# Side-chain swaps in a minibinder against a glycerophosphoryl diester phosphodiesterase

The starting design was an 86-residue helical minibinder set against a glycerophosphoryl diester phosphodiesterase from Vibrionales.

Target sequence: MITGHRGAASLAPENTLVSIEQAAKAGAKWIEIDTQLSADGTPMVFHDKTVNRCTNGTGNIADLDLTALKALDAGSWFGSEFAGTTIPTLSEALDKCLELDVTLNLEIKIYDDKAIQPLVEKVAALIEQKQFPTEKLLISSFKKEALSLCQQMMPEVKRGFICEVWNDFSLESLKSLDLYSIHIDHRILDEKTAKAIKASGAVLKIWTLNDPQLAAKYFNLGVDNIITDVPNQF

Starting binder: MTEEEKRELLKIAKEMRERLLEVAKRVDSLTEEEYERVKKSAQAVIKAMDGLTTPEFTELKKAIQLLLWQFMEQWMVKIDPGYHLH

The two are predicted to dock like this:
């Protein structure tokens, strides 16, 4: 199985509705996006701490309210045919995922630990408000505290731990979170680690693999899902 | 656009692709000013190919877009120690 990373980041401006559409068009059944809060507490779909790389604006997304963020051009940096693309709200992205009938891996993106609680609270409220089907949702994070809060507030929603560091104590340290999946950097995944994760019963995902010639290697190691910027090449 | 202008644009686009491949090898040595110049040049070349629908142009535009995107991600890895590729 393939997950389109930030939508289809190689085909369209990352973390936008058009990027989600392009990933689905390429045949991805899973889509991954990042969420964090605007200044006024709106969950937005955006990866970076600042808006500088992916828009015509500057500054921290957490310091800009929804009106200011929606005024930004989030497409021209990638290509002029995307001029006028806006940063989505999470509400808009959830609607798009339902329309396209794709499964969502929603990353809780944290740059300041003080944001964990308000972000998870807002995400939980929105998932409930929309009655978003839990079978179509996985919430993931690098932050164990975020996952613990997701477990308390959304116990029926699958949780995934994202990591780029792994050792023999990692599985035990995660046991209380009742995780559905482990999302590990493919560059540190070896046969021993893959076997241990699979033996625990967790779904094994890798990120970010952009070389489709390596796909068979990782599937043979027991990887269940490849998160990629190039879903059209798999 | 004339056929001569298309031939010149194709040459410029191929040169931009090679330039992006070269700078990707040395991102750590680039200044912010050099990074911005490369980024703006690539964006201008992409824009110049808008509306050209032959496979040669569409494949080259797509290749340059991918390389530019990778170059910008590499720059973020350099300048922001908290930046994750996920």
């Amino acid at each position: 199985m393939i997950t389109g990373h930030r939508g289809a980041a190689s085909l369209a401006p990352e973390n936008t509705l058009v990027s989600i559409e392009q990933a689905a068009k390429a045949g991805a059944k899973w889509i991954e996006i990042d969420t964090q809060l605007s200044a006024d507490g709106t969950p937005m779909v955006f990866h970076d701490k600042t808006v500088n790389r992916c828009t015509n604006g500057t500054g921290n997304i957490a310091d800009l309210d929804l009106t200011a963020l929606k005024a930004l051009d989030a497409g021209s940096w990638f290509g002029s045919e995307f001029a006028g693309t806006t940063i989505p709200t999470l509400s808009e992205a959830l609607d798009k995922c339902l329309e396209l009938d794709v499964t969502l891996n929603l990353e809780i993106k944290i740059y300041d630990d003080k944001a964990i609680q308000p972000l998870v609270e807002k995400v939980a409220a929105l998932i409930e408000q929309k009655q978003f089907p839990t079978e179509k949702l996985l919430i993931s994070s690098f932050k164990k505290e975020a996952l613990s809060l997701c477990q308390q507030m959304m116990p029926e929603v699958k949780r995934g731990f994202i990591c780029e560091v792994w050792n023999d104590f990692s599985l035990e340290s995660l046991k209380s979170l009742d995780l559905y999946s482990i999302h590990i950097d493919h560059r540190i995944l070896d046969e021993k680690t893959a076997k241990a994760i699979k033996a625990s019963g967790a779904v094994l995902k890798i990120w970010t693999l952009n070389d489709p010639q390596l796909a068979a290697k990782y599937f043979n190691l027991g990887v269940d899902n490849i998160i990629t910027d190039v879903p059209n090449q798999f | 656009m004339t056929e001569e202008e298309k031939r010149e644009l194709l040459k410029i686009a191929k040169e931009m692709r090679e330039r992006l491949l070269e700078v990707a090898k040395r991102v750590d040595s680039l200044t912010e000013e050099e990074y911005e110049r490369v980024k703006k040049s690539a964006q201008a070349v992409i824009k110049a190919m808008d509306g050209l629908t032959t496979p040669e142009f569409t494949e080259l535009k797509k290749a340059i877009q991918l390389l530019l995107w990778q170059f910008m991600e590499q720059w973020m890895v350099k300048i922001d120690p908290g930046y994750h590729l996920h």

The binder's third helix lay across the target, with W69 against target A9, W77, F78 and D229. Binder E73 formed salt bridges with target R6 and R53, as did binder K61 with target E81. The binder's tail, Y83 to H86, reached into a pocket lined by target E32, E107, F142, I162 and W207.

All structures and effects described here were predicted by computation, and none was measured in the laboratory. Each mutant was built on the best design so far, the incumbent, and compared with it.

## L30F/H86N

With L30F/H86N, predicted binding was reduced, and the starting design stayed. Binder position 30, in a loop, had no lasting contact with the target in either form. In the pocket, asparagine still touched target F142, I162 and W207, but lacked histidine's packing against E32 and its hydrogen bond to E107. Those losses may have mattered, though neither swap was tried alone.

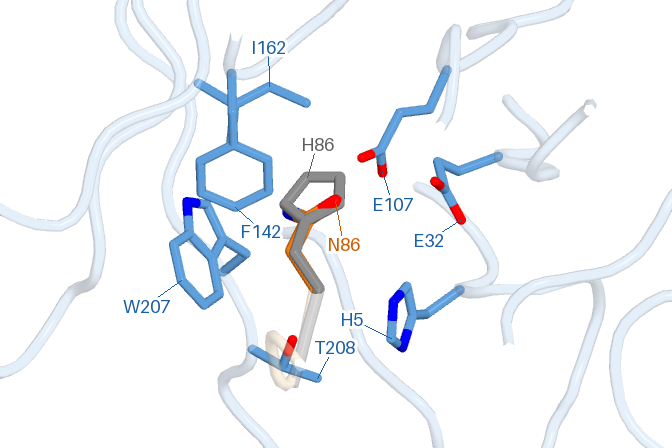
H86N, with the old side chain in gray, the new one in orange and target residues, including E32, E107 and W207, in blue. Here and below, any dashes link polar atoms that lie close in one sampled model; the discussion ignores those that don't recur across predictions.

## L68W

Computed binding went down with L68W, and the swap was dropped. On helix 3, leucine had only grazed target W77, and the much larger tryptophan merely brushed W77 and F78. Meanwhile binder W69 traded its contact with target W77 for new ones at A9 and S10, and binder E73 lost its salt bridge to target R6. The added bulk seems to have disturbed its neighbors for little return.

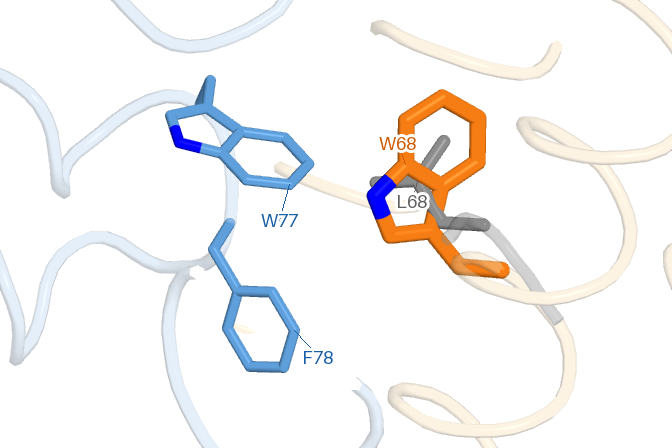
L68W beside target W77 and F78.

## Q74G/L85R

Q74G/L85R increased predicted affinity and became the incumbent. Binder position 74, on helix 3, made no sustained target contact before or after. In the tail, R85 kept the backbone hydrogen bond to target R6 and added one to H5, although its positive charge sat near target R187. These contacts offered no clear explanation, and the credit could not be assigned to either swap.

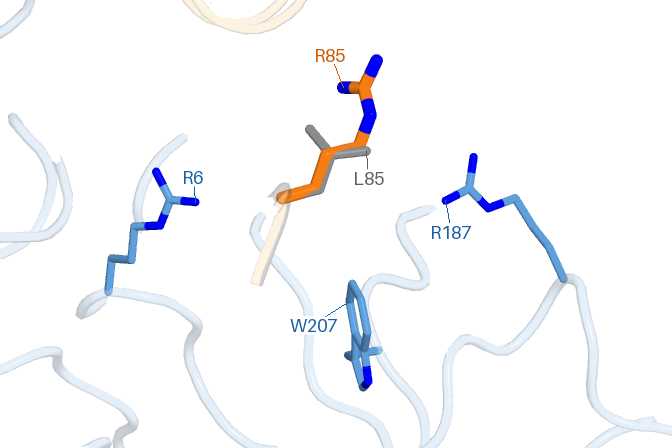
L85R with target R6, R187 and W207.

## W69Y

Predicted binding was improved by W69Y, which was carried forward. Tryptophan on helix 3 had rested against target A9, W77, F78 and D229 and hydrogen-bonded to E14. Tyrosine kept that packing, except at F78, and hydrogen-bonded to D229 instead. A smaller aromatic ring with a polar tip plausibly suited this patch, where nonpolar surface met acidic side chains.

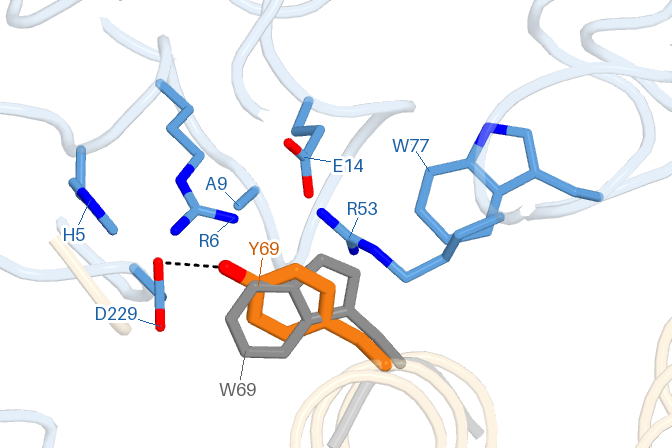
W69Y among target residues including A9, E14, W77 and D229.

## M76W

M76W left predicted binding essentially unchanged, so methionine stayed. On helix 3 it had leaned on target R53, and tryptophan extended the contact to N52. Binder Y83 also gained packing against target D48 and R53, while binder Y69 switched its hydrogen bond from target D229 to E14. Touching more of the surface brought no evident benefit here.

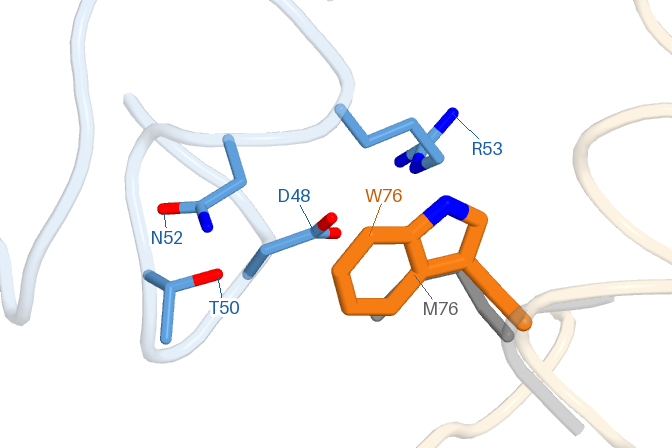
M76W near target D48, T50, N52 and R53.

## K61N/H84R

Predicted affinity decreased sharply with K61N/H84R, and the pair was discarded. The short, neutral asparagine on helix 3 lost lysine's salt bridge to target E81, and the hydrogen bonds from binder D50 and Q65 to target S80 and F78 went too. In the tail, R84 stayed against target F142 and replaced histidine's hydrogen bond to E164 with a salt bridge. A loosened hold on the target loop around E81 was a plausible cause, but H84R could not be cleared.

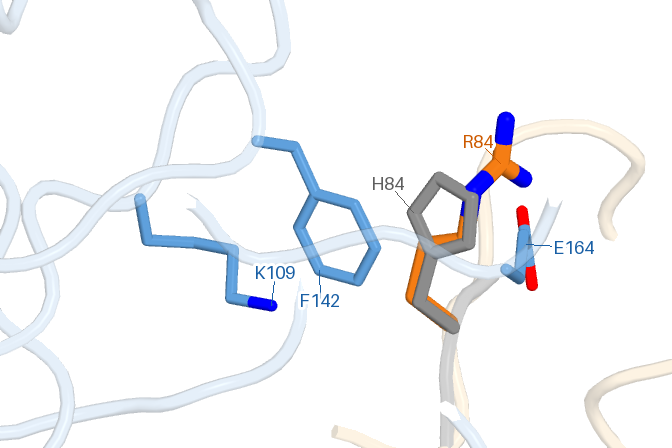
H84R with target K109, F142 and E164.

## L66F/H86Y

For L66F/H86Y, computed binding went up, and this mutant took over as incumbent. On helix 3, phenylalanine kept leucine's contacts with target S10 and V230 and also reached D229. Tyrosine touched more of the pocket than histidine had, adding packing against target E107, H183 and I227 and hydrogen-bonding to N105 and H183 in place of E107. Either larger ring, or both, could have supplied the gain.

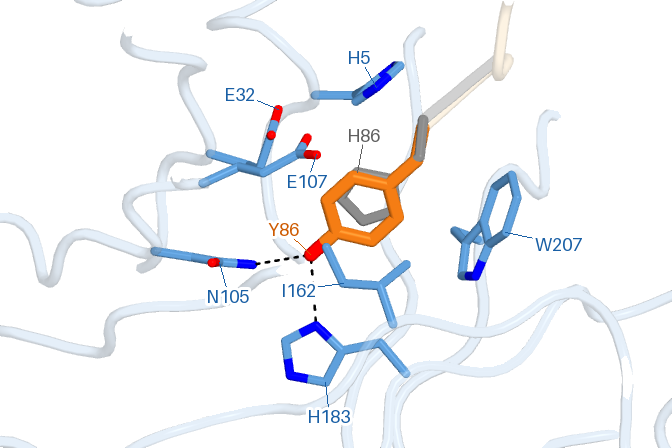
H86Y among target residues including N105, E107, H183 and W207.

## I46N/Y86H

I46N/Y86H made little difference to predicted affinity and was not kept. Binder position 46, on helix 2, only skimmed the target around F78 with either side chain. Histidine at 86 gave up tyrosine's hydrogen bonds to target N105 and H183 and recovered the one to E107. That this reversal was tolerated hinted that F66 had mattered in the earlier gain, although the accompanying I46N left this uncertain.

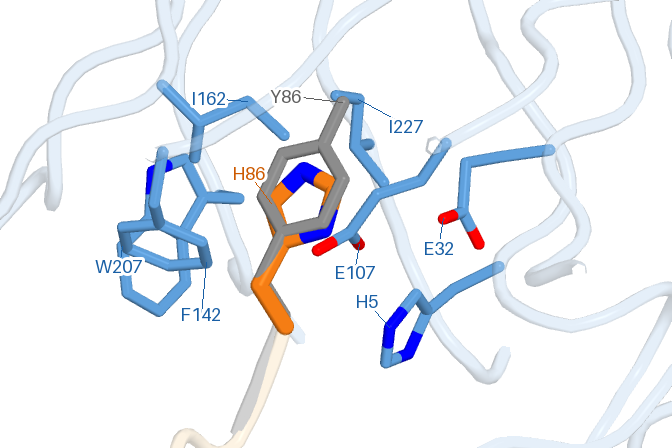
Y86H with target residues including E32, E107, F142 and W207.

## R85L/Y86N

Computed binding held about level with R85L/Y86N, leaving the incumbent in place. Leucine kept the backbone hydrogen bond to target R6 but lost those to H5 and T208. Asparagine touched less of the pocket than tyrosine, yet still met target F142, I162 and W207. Since N86 had also appeared in a mutant with reduced predicted binding, its effect may have depended on the rest of the binder, or L30F may have caused that earlier drop.

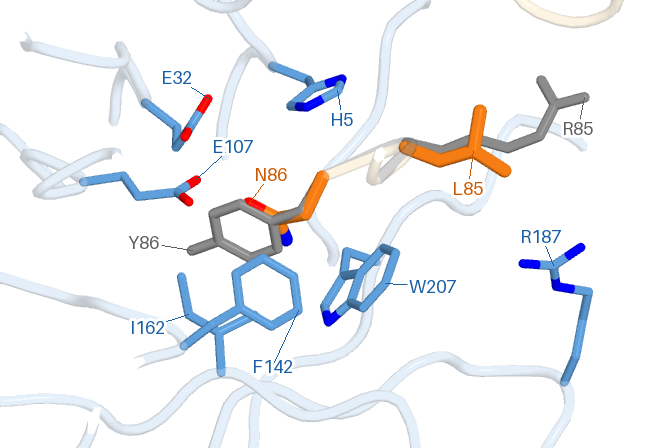
R85L/Y86N with target residues including F142, I162, R187 and W207.

## Y69L/R85D

Y69L/R85D greatly reduced predicted binding and was rejected. Leucine still touched target A9 and W77, but lost tyrosine's packing against F78 and D229 and the hydrogen bond to D229. In the tail, aspartate turned a like-charge pairing with target R187 into a salt bridge. That attractive pairing did not rescue the mutant, which cast suspicion on the missing ring without isolating it.

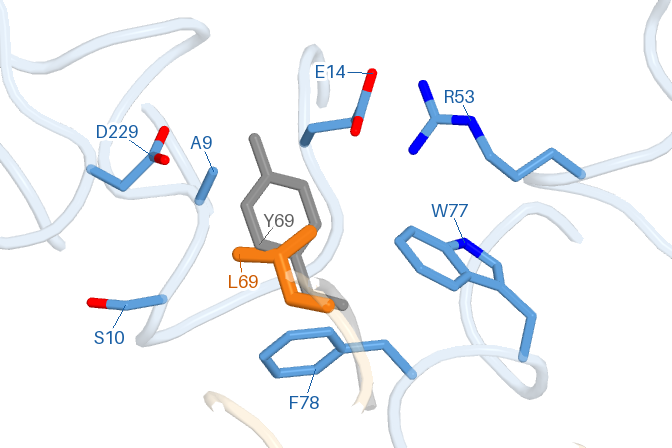
Y69L among target residues including A9, W77, F78 and D229.

## E73P

Computed binding went down steeply with E73P, and glutamate was retained. It had formed a salt bridge with target R6. The mutant could not be placed reliably on the target, so its contacts could not be read. Proline removes the charge and lacks the backbone NH that a helix needs, so the lost bridge, a distorted helix 3 or both may have been responsible.

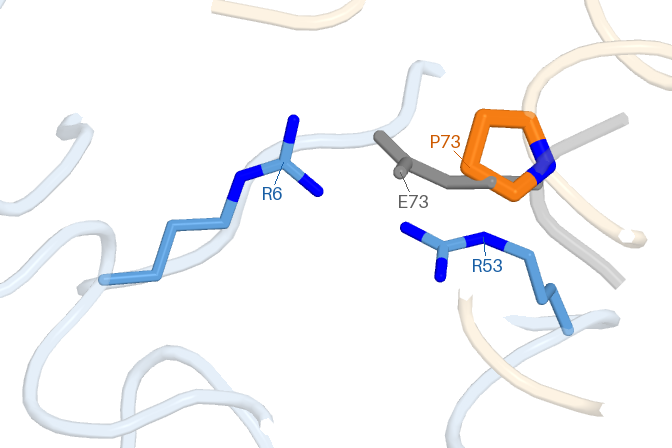
E73P with target R6 and R53.

## Y69N

A large decrease in predicted affinity followed Y69N, so tyrosine stayed. Asparagine touched target W77 and hydrogen-bonded to R53, but no longer reached A9, F78 or D229. Binder Q65 and Y83 also lost hydrogen bonds to target E81 and R6. Together with the tryptophan and leucine mutants, this single swap suggested that the site needed an aromatic ring broad enough to span it.

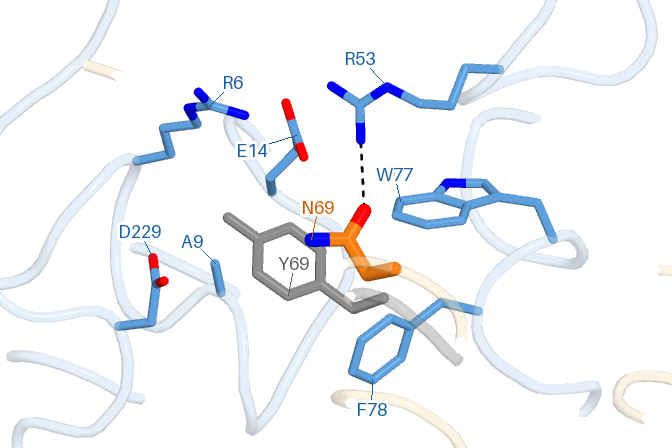
Y69N with target residues including R53, W77, F78 and D229.

## K47R

Predicted binding was about the same with K47R, and the swap was set aside. Lysine on helix 2 had rested against target S80, whereas arginine only brushed it, and binder Y69 lost contact with target F78. This apparently peripheral position accepted either long, positive side chain.

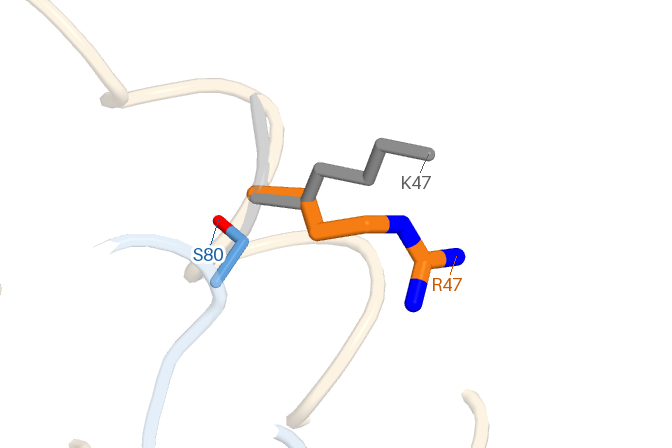
K47R beside target S80.

## R85Q

R85Q produced no clear change in predicted affinity, and arginine remained. Glutamine removed the positive charge near target R187 and kept the backbone hydrogen bonds to H5 and R6, though not to T208. Position 85 seemed to work mainly through its backbone, which would also fit the tolerance of leucine.

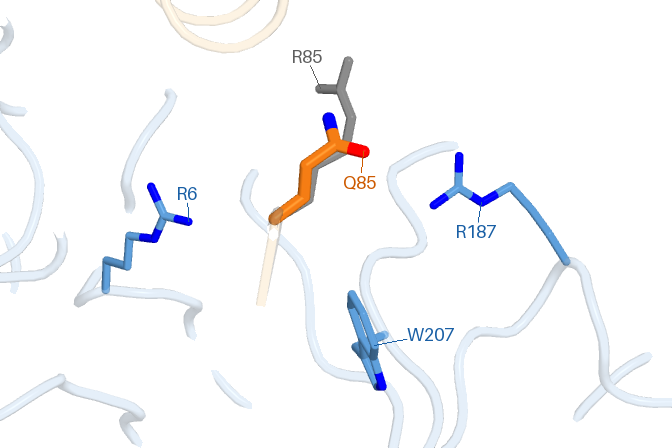
R85Q with target R6, R187 and W207.

## Y86F

With Y86F, computed binding barely moved, and the incumbent stood. Removing the hydroxyl cost the hydrogen bonds to target N105 and H183, but the ring stayed against E32, F142, I162, W207 and I227. Those bonds apparently added little net benefit, perhaps because a polar group must give up water to enter a pocket.

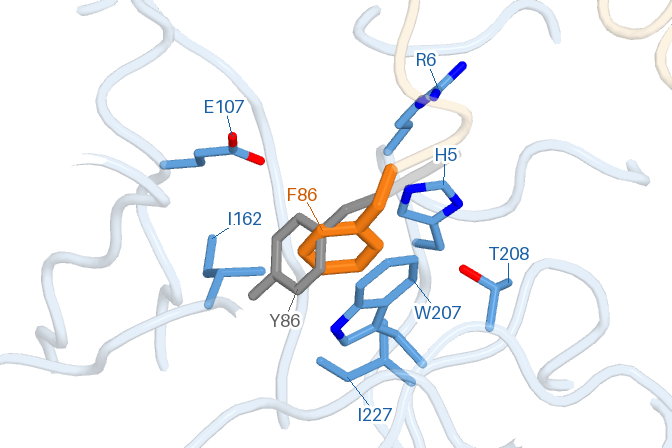
Y86F among target residues including H5, I162, W207 and I227.

## The final design and what the target wants

The best design carried L66F/W69Y/Q74G/L85R/H86Y. Its predicted binding was greatly improved over the start, and its interface was modelled with confidence.

Final binder: MTEEEKRELLKIAKEMRERLLEVAKRVDSLTEEEYERVKKSAQAVIKAMDGLTTPEFTELKKAIQFLLYQFMEGWMVKIDPGYHRY

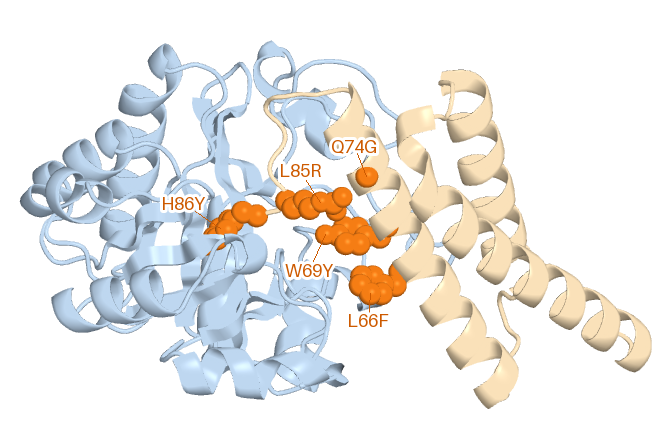
The whole final complex, with the target in pale blue, the binder in pale orange and the side chains that differ from the start as orange spheres.

The predictions favored an intact helix 3 with an aromatic residue at binder position 69, best of all tyrosine among those tried, spanning target A9, W77, F78 and D229. Around it, the best design had F66 against target S10 and V230, K61 paired with target E81, and E73 paired with target R6. The evidence for F66 and K61 came only from double swaps, as did that for G74, which made no lasting target contact.

In the tail, the favored designs shared backbone hydrogen bonds around target H5, R6 and H47, and a residue at 86 against target F142, I162 and W207. Side-chain identity mattered less there: arginine or glutamine served at 85, and tyrosine, phenylalanine and probably histidine at 86. The predictions argued against a smaller, nonaromatic residue at 69, proline at 73 and tryptophan at 68, and, less certainly, against giving up the positive charge at 61.